Side-chain changes in an antibody Fv against a muconolactone isomerase domain-containing protein

Target sequence: MQFLFAMRVKHDATPVTNEQRAMEVAYVKGKYAADTIRQVWTRADLPGACLLIEAADESAARATVEALPLMQAGKLEIQMFVPLLPYRGFGVAGQ

Starting Fv: VH: QVQLQESGPGLVKPSQTLSLTCSFSGFSLAQEGIIPGWIRQPSGKGLEWLAYIFALDGKVYNPSLKSRLTISKDTSKNQVSLKITSVTAADTAVYFCARARRLIMDYWGQGTLVTVSS VL: DIQMTQSTSSLSASVGDRVTITCRASQRQSNLLAWYQQKPGKAVKLLIYYASKLQSGVPSRFSGSGSGTDYTLTISSLQQEDFATYFCQQTVDFHTTFGQGTKLEIK

This is the structural model for those sequences.
């Protein structure tokens, strides 16, 4: 099942250090290689990111986002969470 | 129920390597939102944070000790280890392991005393 | 460089007193300040996280407040089991620093 997250940098967050950025990048790359993070986008409307997460359920999807180094450092917050279903226009059975 | 138990040598000679293990029960270290860490306390003194280990083996060390510290995690044994090289009397302390979420330590072990004595 | 200052190393109080313990951070903190209780021979206990949120299982007589660089832990009516050493904690750039501790003793 897929889940869409819209993340934003917290209003009062201190700047991201090189160490924090490197750990975030390594985590995201690892999860991307494992097909858990299917896509990441930088937001154009405000500082933040959107993520497409592949997980068994909401709890597992939230655990993947919670483990982000910048989430652990308190620099990001979840603005929006949307569980997704396949577009039904592609078929009902056997899709 | 969550429990953390430190295991260490008790006594270590100067210049040797101090090795500590923390065994975790009631929860799995495979959960990636869990950040194990090590803290020490010399007798009659304050707490000093030593290291964290993040998901996918991301490691962070206290800068004043970084060259001497190694943290590792074995999720199959539900254990976290710490090594401190080239120990001196200044490394005599009670050593705690802890579990952090958002870098807040919600569970601690009872600590294990390590004495560095010639 | 991260420093936490607890200006008071020891406090004497009686059961039933209102006690306030203070902590000053060397840098502005967003929300990672915590308070811990330590008793001899026991595991350290988390009391307060995010400066003001009470940890599950901690009595409601404990409260935290403050922002920026100045933070307080308050015990509204001191109980016999509250005599302990109290530490504040901050984290900056993944690096955690504790205050020196404040020992709360029976008067």
């Amino acid at each position: 099942m897929q889940f869409l997250f819209a993340m934003r940098v917290k209003h009062d967050a201190t700047p991201v250090t090189n160490e924090q950025r490197a750990m975030e990048v390594a985590y995201v790359k690892g999860k991307y290689a494992a097909d858990t993070i299917r896509q990441v986008w930088t937001r154009a409307d405000l500082p933040g990111a959107c993520l497409l997460i592949e997980a068994a359920d909401e709890s597992a999807a939230r655990a993947t986002v919670e483990a982000l180094p910048l989430m652990q450092a308190g620099k990001l917050e979840i603005q929006m969470f949307v569980p997704l279903l396949p577009y039904r226009g592609f078929g009902v059975a056997g899709q | 129920q969550v429990q953390l138990q430190e295991s260490g040598p008790g006594l270590v000679k100067p210049s040797q390597t101090l090795s500590l293990t923390c065994s975790f029960s009631g929860f799995s270290l495979a959960q990636e939102g869990i950040i194990p860490g090590w803290i020490r306390q010399p007798s009659g003194k304050g707490l000093e944070w030593l290291a964290y280990i993040f998901a996918l083996d991301g490691k962070v060390y206290n800068p004043s000790l970084k060259s001497r510290l190694t943290i590792s995690k074995d999720t199959s044994k539900n254990q976290v280890s710490l090594k401190i090289t080239s120990v001196t009397a200044a490394d005599t302390a009670v050593y705690f392991c802890a579990r952090a979420r958002r870098l807040i330590m919600d569970y601690w072990g009872q600590g294990t005393l390590v004495t560095v004595s010639s | 460089d991260i420093q936490m200052t607890q200006s008071t190393s020891s406090l004497s109080a009686s059961v039933g007193d209102r006690v306030t313990i203070t902590c000053r951070a060397s840098q502005r903190q967003s929300n990672l300040l915590a308070w811990y209780q330590q008793k001899p021979g026991k595991a350290v206990k988390l009391l307060i996280y995010y400066a003001s949120k009470l940890q599950s299982g901690v009595p409601s007589r404990f409260s935290g407040s403050g922002s920026g660089t100045d933070y307080t832990l308050t015990i509204s009516s001191l109980q016999q089991e509250d005599f302990a050493t109290y530490f504040c904690q901050q984290t900056v750039d993944f690096h955690t620093t504790f205050g020196q501790g404040t020992k709360l003793e029976i008067k």

The target was a muconolactone isomerase domain-containing protein, and the site lay mostly on its helices. At the start, the heavy chain rested against target M23, Y27, G30 and K31 in one helical stretch and E66, M71 and Q72 in another. Light-chain CDR-L3 met target T17, E19, Q20, M23, P69 and A73. Residues are numbered sequentially along each chain, not by an antibody convention. Nothing was measured: all structures and effects on binding were computed, and are presumably sensible guesses.

Each trial made one change to the working design, the best variant up to that point, and was compared with it. Trial 1 made light-chain Q29I in CDR-L1, where the glutamine had no lasting contact with the target. Predicted binding was stronger, and the change was kept. The isoleucine made no consistent contact either, but the interface shifted elsewhere. Light-chain S30 gained a hydrogen bond to the backbone of target D12, light-chain V92 settled against target T14, and heavy-chain G33 gained a backbone hydrogen bond to target Q72, while light-chain D93 lost its packing on target T17. The benefit was probably indirect, perhaps through the shape of the loop and the seating of the Fv.

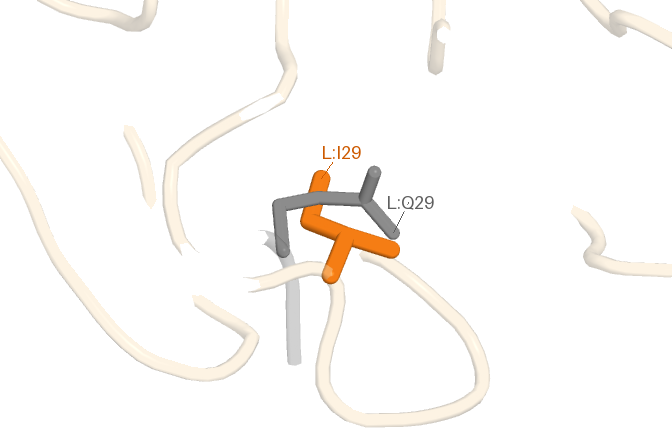
Light-chain Q29I, with no target residue near enough to draw; close-ups show the old side chain in gray, the new one in orange and any target residues in blue. Here and below, any dashes link polar atoms that lie close in one sampled model; some don't hold up in repeat predictions, and the text doesn't count them.

Trial 2 made heavy-chain A55M in CDR-H2, where the alanine lay against target Y27. The variant scored far below the working design, so alanine stayed. The Fv could not be placed on the target with confidence, which left no new contacts to interpret. One plausible reading is that the space beside the tyrosine fitted a methyl group and could not take a long side chain.

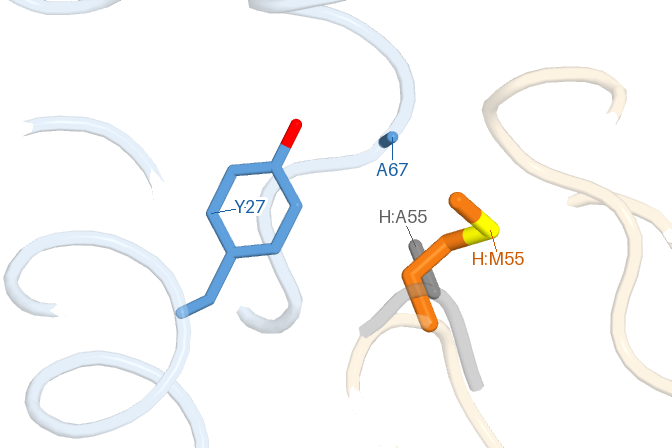
Heavy-chain A55M, shown with target Y27 and A67.

In trial 3, heavy-chain I35V shortened a CDR-H1 residue that touched target Q72. Predicted binding was about the same, and the working design retained isoleucine. Valine still reached Q72, suggesting that either of these branched, nonpolar side chains could supply the contact.

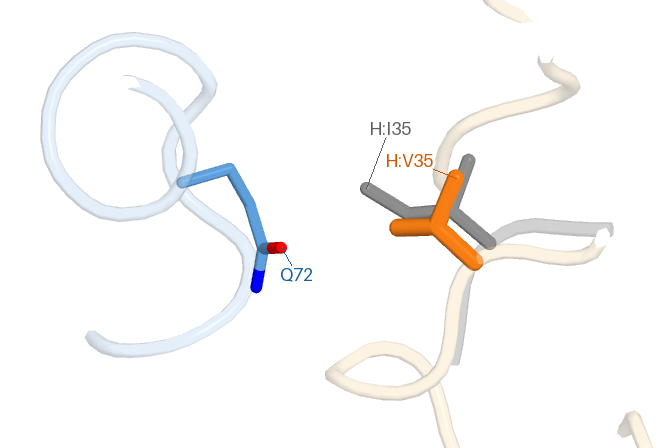
Heavy-chain I35V beside target Q72.

Trial 4, light-chain S30Y, replaced the CDR-L1 serine that hydrogen-bonded to the backbone of target D12. It scored below the working design and was set aside. Tyrosine leaned on target T14, but the bond to D12 was gone. Although both residues carry a hydroxyl, tyrosine holds it much farther from the main chain, and the ring's packing apparently did not make up for the lost bond.

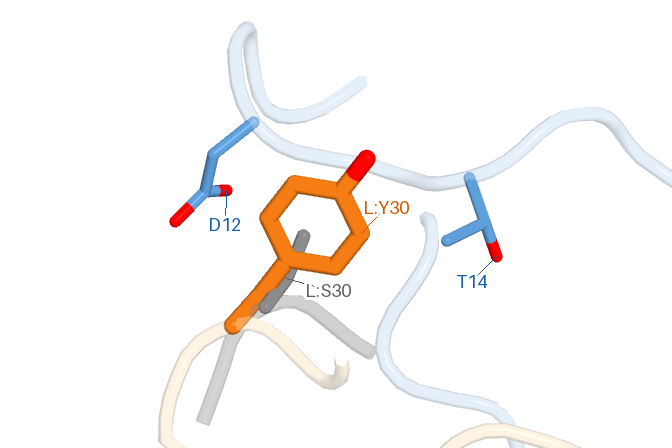
Light-chain S30Y, with target D12 and T14.

Trial 5 made light-chain L32Q, also in CDR-L1, where the leucine only grazed target A73. This variant scored above the working design and took its place. Glutamine formed a hydrogen bond to the backbone of A73, and light-chain S30 now packed against target D12 as well as bonding to it. An exposed backbone group offers a polar partner that leucine cannot use, so the amide probably turned a marginal contact into a specific one.

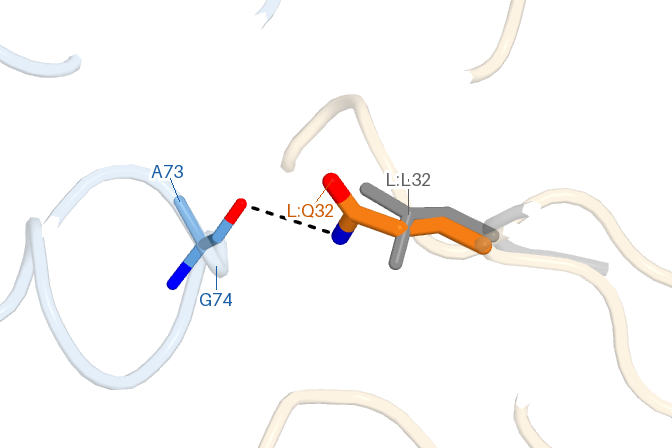
Light-chain L32Q near target A73 and G74.

Trial 6 made heavy-chain G33A in CDR-H1, where the glycine's contact was its backbone hydrogen bond to target Q72. Predicted binding became stronger, and alanine was carried forward. It preserved that bond and added packing against target E66. The methyl group likely filled a small gap, and because alanine allows fewer backbone conformations than glycine, it may also have steadied the loop.

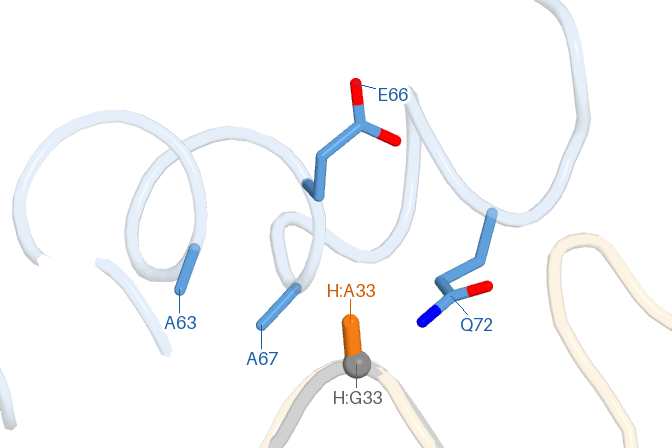
Heavy-chain G33A among target A63, E66, A67 and Q72.

In trial 7, light-chain D93L replaced a CDR-L3 aspartate that sat near another negative charge, target E19. The variant scored about level with the working design and was not adopted. Leucine merely brushed target T17 and Q20, and heavy-chain R102 lost its packing against target Q72. Either the repulsion had cost little, or its relief was offset by the loss elsewhere.

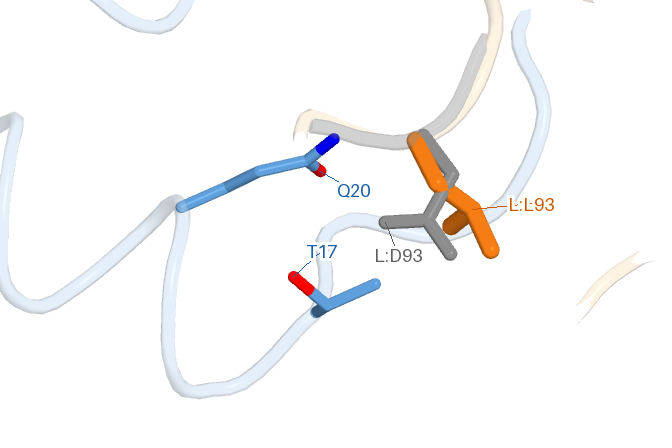
Light-chain D93L, shown with target T17 and Q20.

Trial 8 made heavy-chain G58L in CDR-H2, where the glycine scarcely reached target M23. The result was stronger predicted binding, and leucine entered the working design. Its side chain lay across target M23, A26 and Y27. Residues three or four apart share a face of a helix, and these formed a largely nonpolar patch. Covering that patch with a hydrophobic side chain was the likely source of the gain.

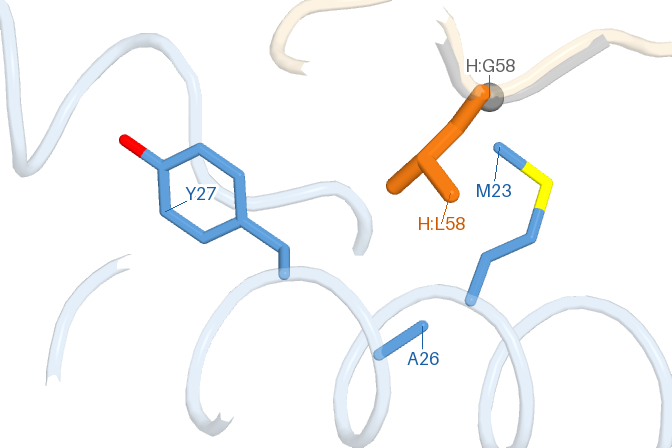
Heavy-chain G58L beside target M23, A26 and Y27.

Trial 9, heavy-chain L58W, exchanged that leucine on target M23, A26 and Y27 for a large aromatic residue. Predicted binding was weaker, so leucine remained. Tryptophan packed on target A22, M23 and A26 but no longer on Y27. Elsewhere, heavy-chain A33 gained contact with target A67, while packing was lost between heavy-chain L56 and target K31 and between light-chain H95 and target E19. The bulky ring seems to have disturbed the fit beyond its own position.

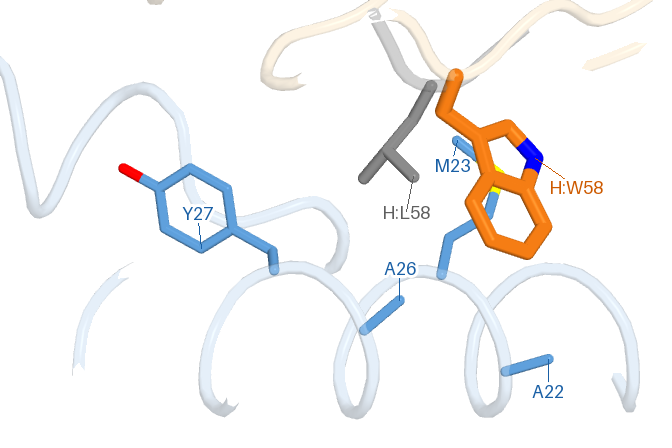
Heavy-chain L58W, with target A22, M23, A26 and Y27.

Trial 10 put a smaller residue in place of the same helix-facing leucine, with heavy-chain L58V. It scored below the working design and was dropped. Valine held on to target M23 but not A26 or Y27, and heavy-chain L56 again lost its packing on target K31. Valine was probably too short to span the patch. Together, glycine, valine, leucine and tryptophan suggested a preferred size and shape here, rather than a reward for bulk alone.

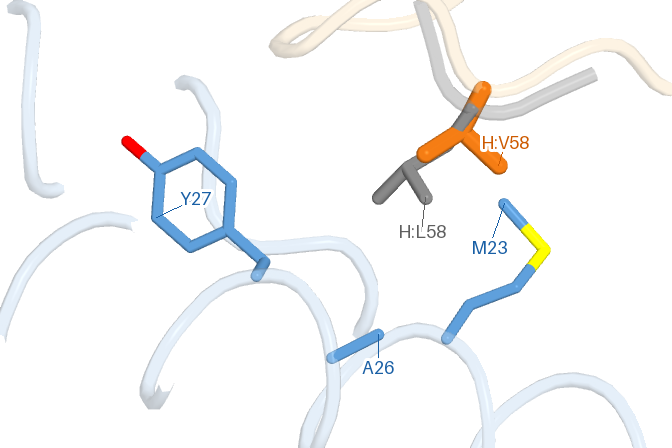
Heavy-chain L58V near target M23, A26 and Y27.

Trial 11 made heavy-chain F54L in CDR-H2. The phenylalanine touched both target M23 and Q72, bridging the two helical stretches. Predicted binding weakened, and the change was not kept. Leucine retained only the M23 contact, and heavy-chain L58 came away from target A26. The shorter side chain apparently could not bridge the site as the ring had.

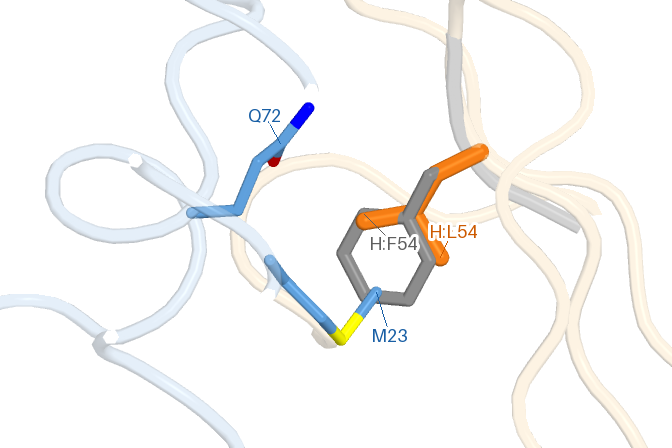
Heavy-chain F54L, shown with target M23 and Q72.

Trial 12 made light-chain I29P, at an isoleucine that by then just skimmed target T14. Predicted binding was essentially unchanged, and isoleucine stayed. Proline had no persistent contact with the target. That such a different residue did equally well was consistent with an indirect role for this position, though the contacts did not explain what the two had in common.

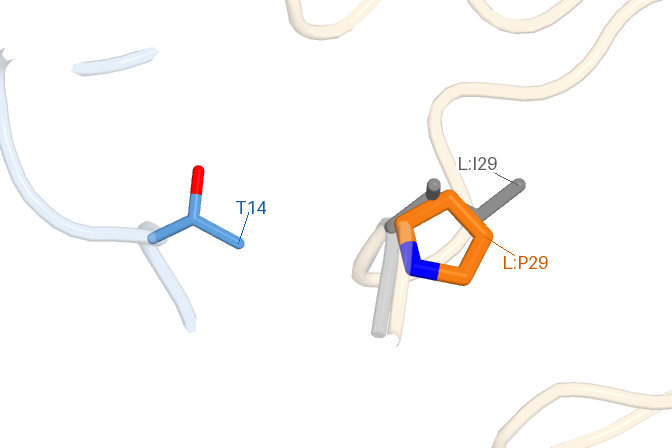
Light-chain I29P, with target T14.

Trial 13 made heavy-chain R102N in CDR-H3. The arginine formed a salt bridge with target E66, packed on target Q72 and made a backbone hydrogen bond to it, but also lay near the positive charge of target K10. The variant scored about the same as the working design, which kept arginine. Asparagine preserved only the backbone bond. Losing the salt bridge and packing may have been balanced by removing the repulsion, a reminder to judge a charged residue by all of its neighbors.

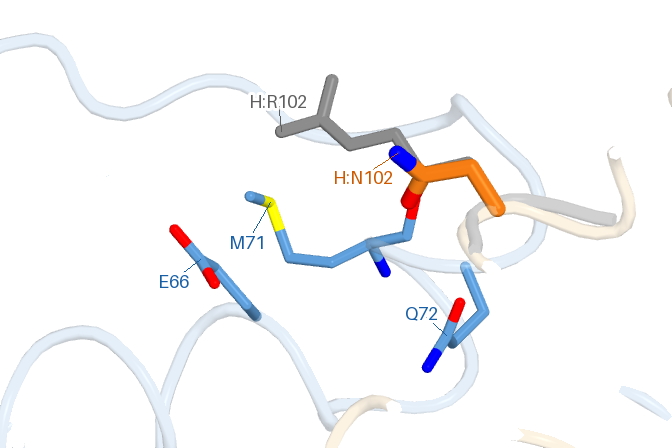
Heavy-chain R102N among target E66, M71 and Q72.

In trial 14, heavy-chain F54M replaced the ring between target M23 and Q72 with a flexible chain. It scored below the working design, and phenylalanine remained. Methionine touched target P69 and Q72 but gave up M23, and heavy-chain L58 lost its contact with target A26. Like leucine at position 54, it seemed able to serve only one side of the gap.

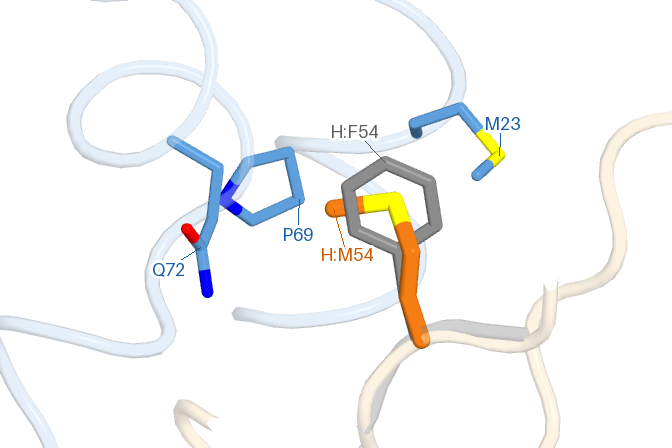
Heavy-chain F54M beside target M23, P69 and Q72.

Trial 15 made light-chain V92D in CDR-L3, where valine rested on target T14 and made a backbone hydrogen bond to target Q20. There was no clear change in predicted binding, so valine stayed. Aspartate kept those contacts and added a hydrogen bond to T14 and a salt bridge with target K75, while light-chain S30 gained a further hydrogen bond to target D12. The added contacts did not explain the level result. Possibly they only repaid the cost of taking a carboxylate partly out of water.

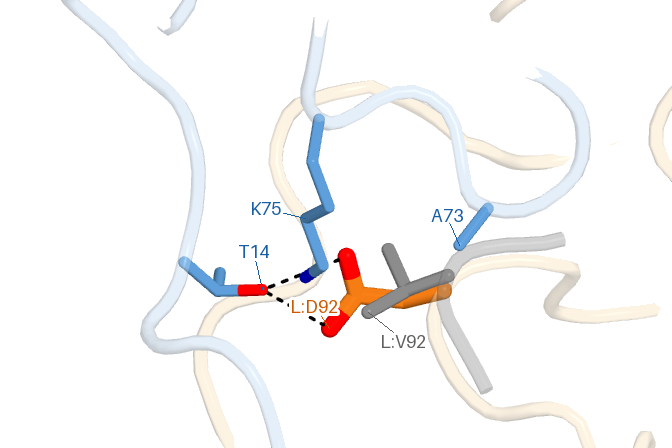
Light-chain V92D, shown with target T14, A73 and K75.

Trial 16, heavy-chain F54W, enlarged the ring that touched target M23 and Q72. Predicted binding was weaker, and the working design stood. Tryptophan reached both residues, and heavy-chain R101 gained packing on target E66, but heavy-chain A55 lost its contact with target Y27. Bridging the gap was evidently not sufficient. Every replacement at position 54 cost a nearby CDR-H2 residue a contact, suggesting that phenylalanine best spanned the site while leaving the loop seated.

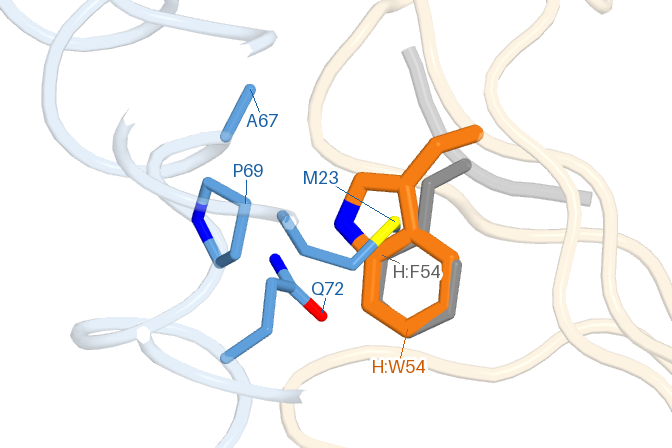
Heavy-chain F54W, with target M23, A67, P69 and Q72.

The best design overall carried heavy-chain G33A + G58L and light-chain Q29I + L32Q. It scored far above the start, and its interface was predicted with confidence.

Final Fv: VH: QVQLQESGPGLVKPSQTLSLTCSFSGFSLAQEAIIPGWIRQPSGKGLEWLAYIFALDLKVYNPSLKSRLTISKDTSKNQVSLKITSVTAADTAVYFCARARRLIMDYWGQGTLVTVSS VL: DIQMTQSTSSLSASVGDRVTITCRASQRISNQLAWYQQKPGKAVKLLIYYASKLQSGVPSRFSGSGSGTDYTLTISSLQQEDFATYFCQQTVDFHTTFGQGTKLEIK

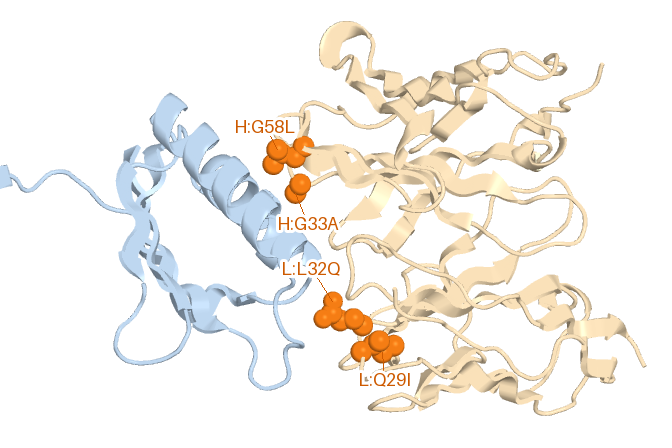
The whole final complex, with the target in pale blue, the binder in pale orange and the side chains that differ from the start as orange spheres.

Taken together, the predictions favored closely fitted nonpolar side chains in CDR-H2, against the target helix bearing M23, A26 and Y27. On the heavy chain, that meant phenylalanine at 54 to link target M23 with Q72, a small alanine at 55, and leucine at 58 to cover the helix face. In CDR-H1, alanine was preferred to glycine at heavy-chain 33, and isoleucine or valine served at 35. Heavy-chain E32, L56 and V60 and light-chain F94 and H95 also carried the modelled interface, but were never varied.

In CDR-L1, the predictions favored polar side chains able to bond to the target backbone, light-chain S30 to D12 and light-chain Q32 to A73, with isoleucine or proline rather than glutamine at light-chain 29. Adding or removing charge at light-chain 92 and 93 or heavy-chain 102 made little computed difference. The choices to avoid, by these predictions, were methionine at heavy-chain 55 above all, then leucine, methionine or tryptophan at heavy-chain 54, an undersized or oversized residue at heavy-chain 58, and tyrosine at light-chain 30.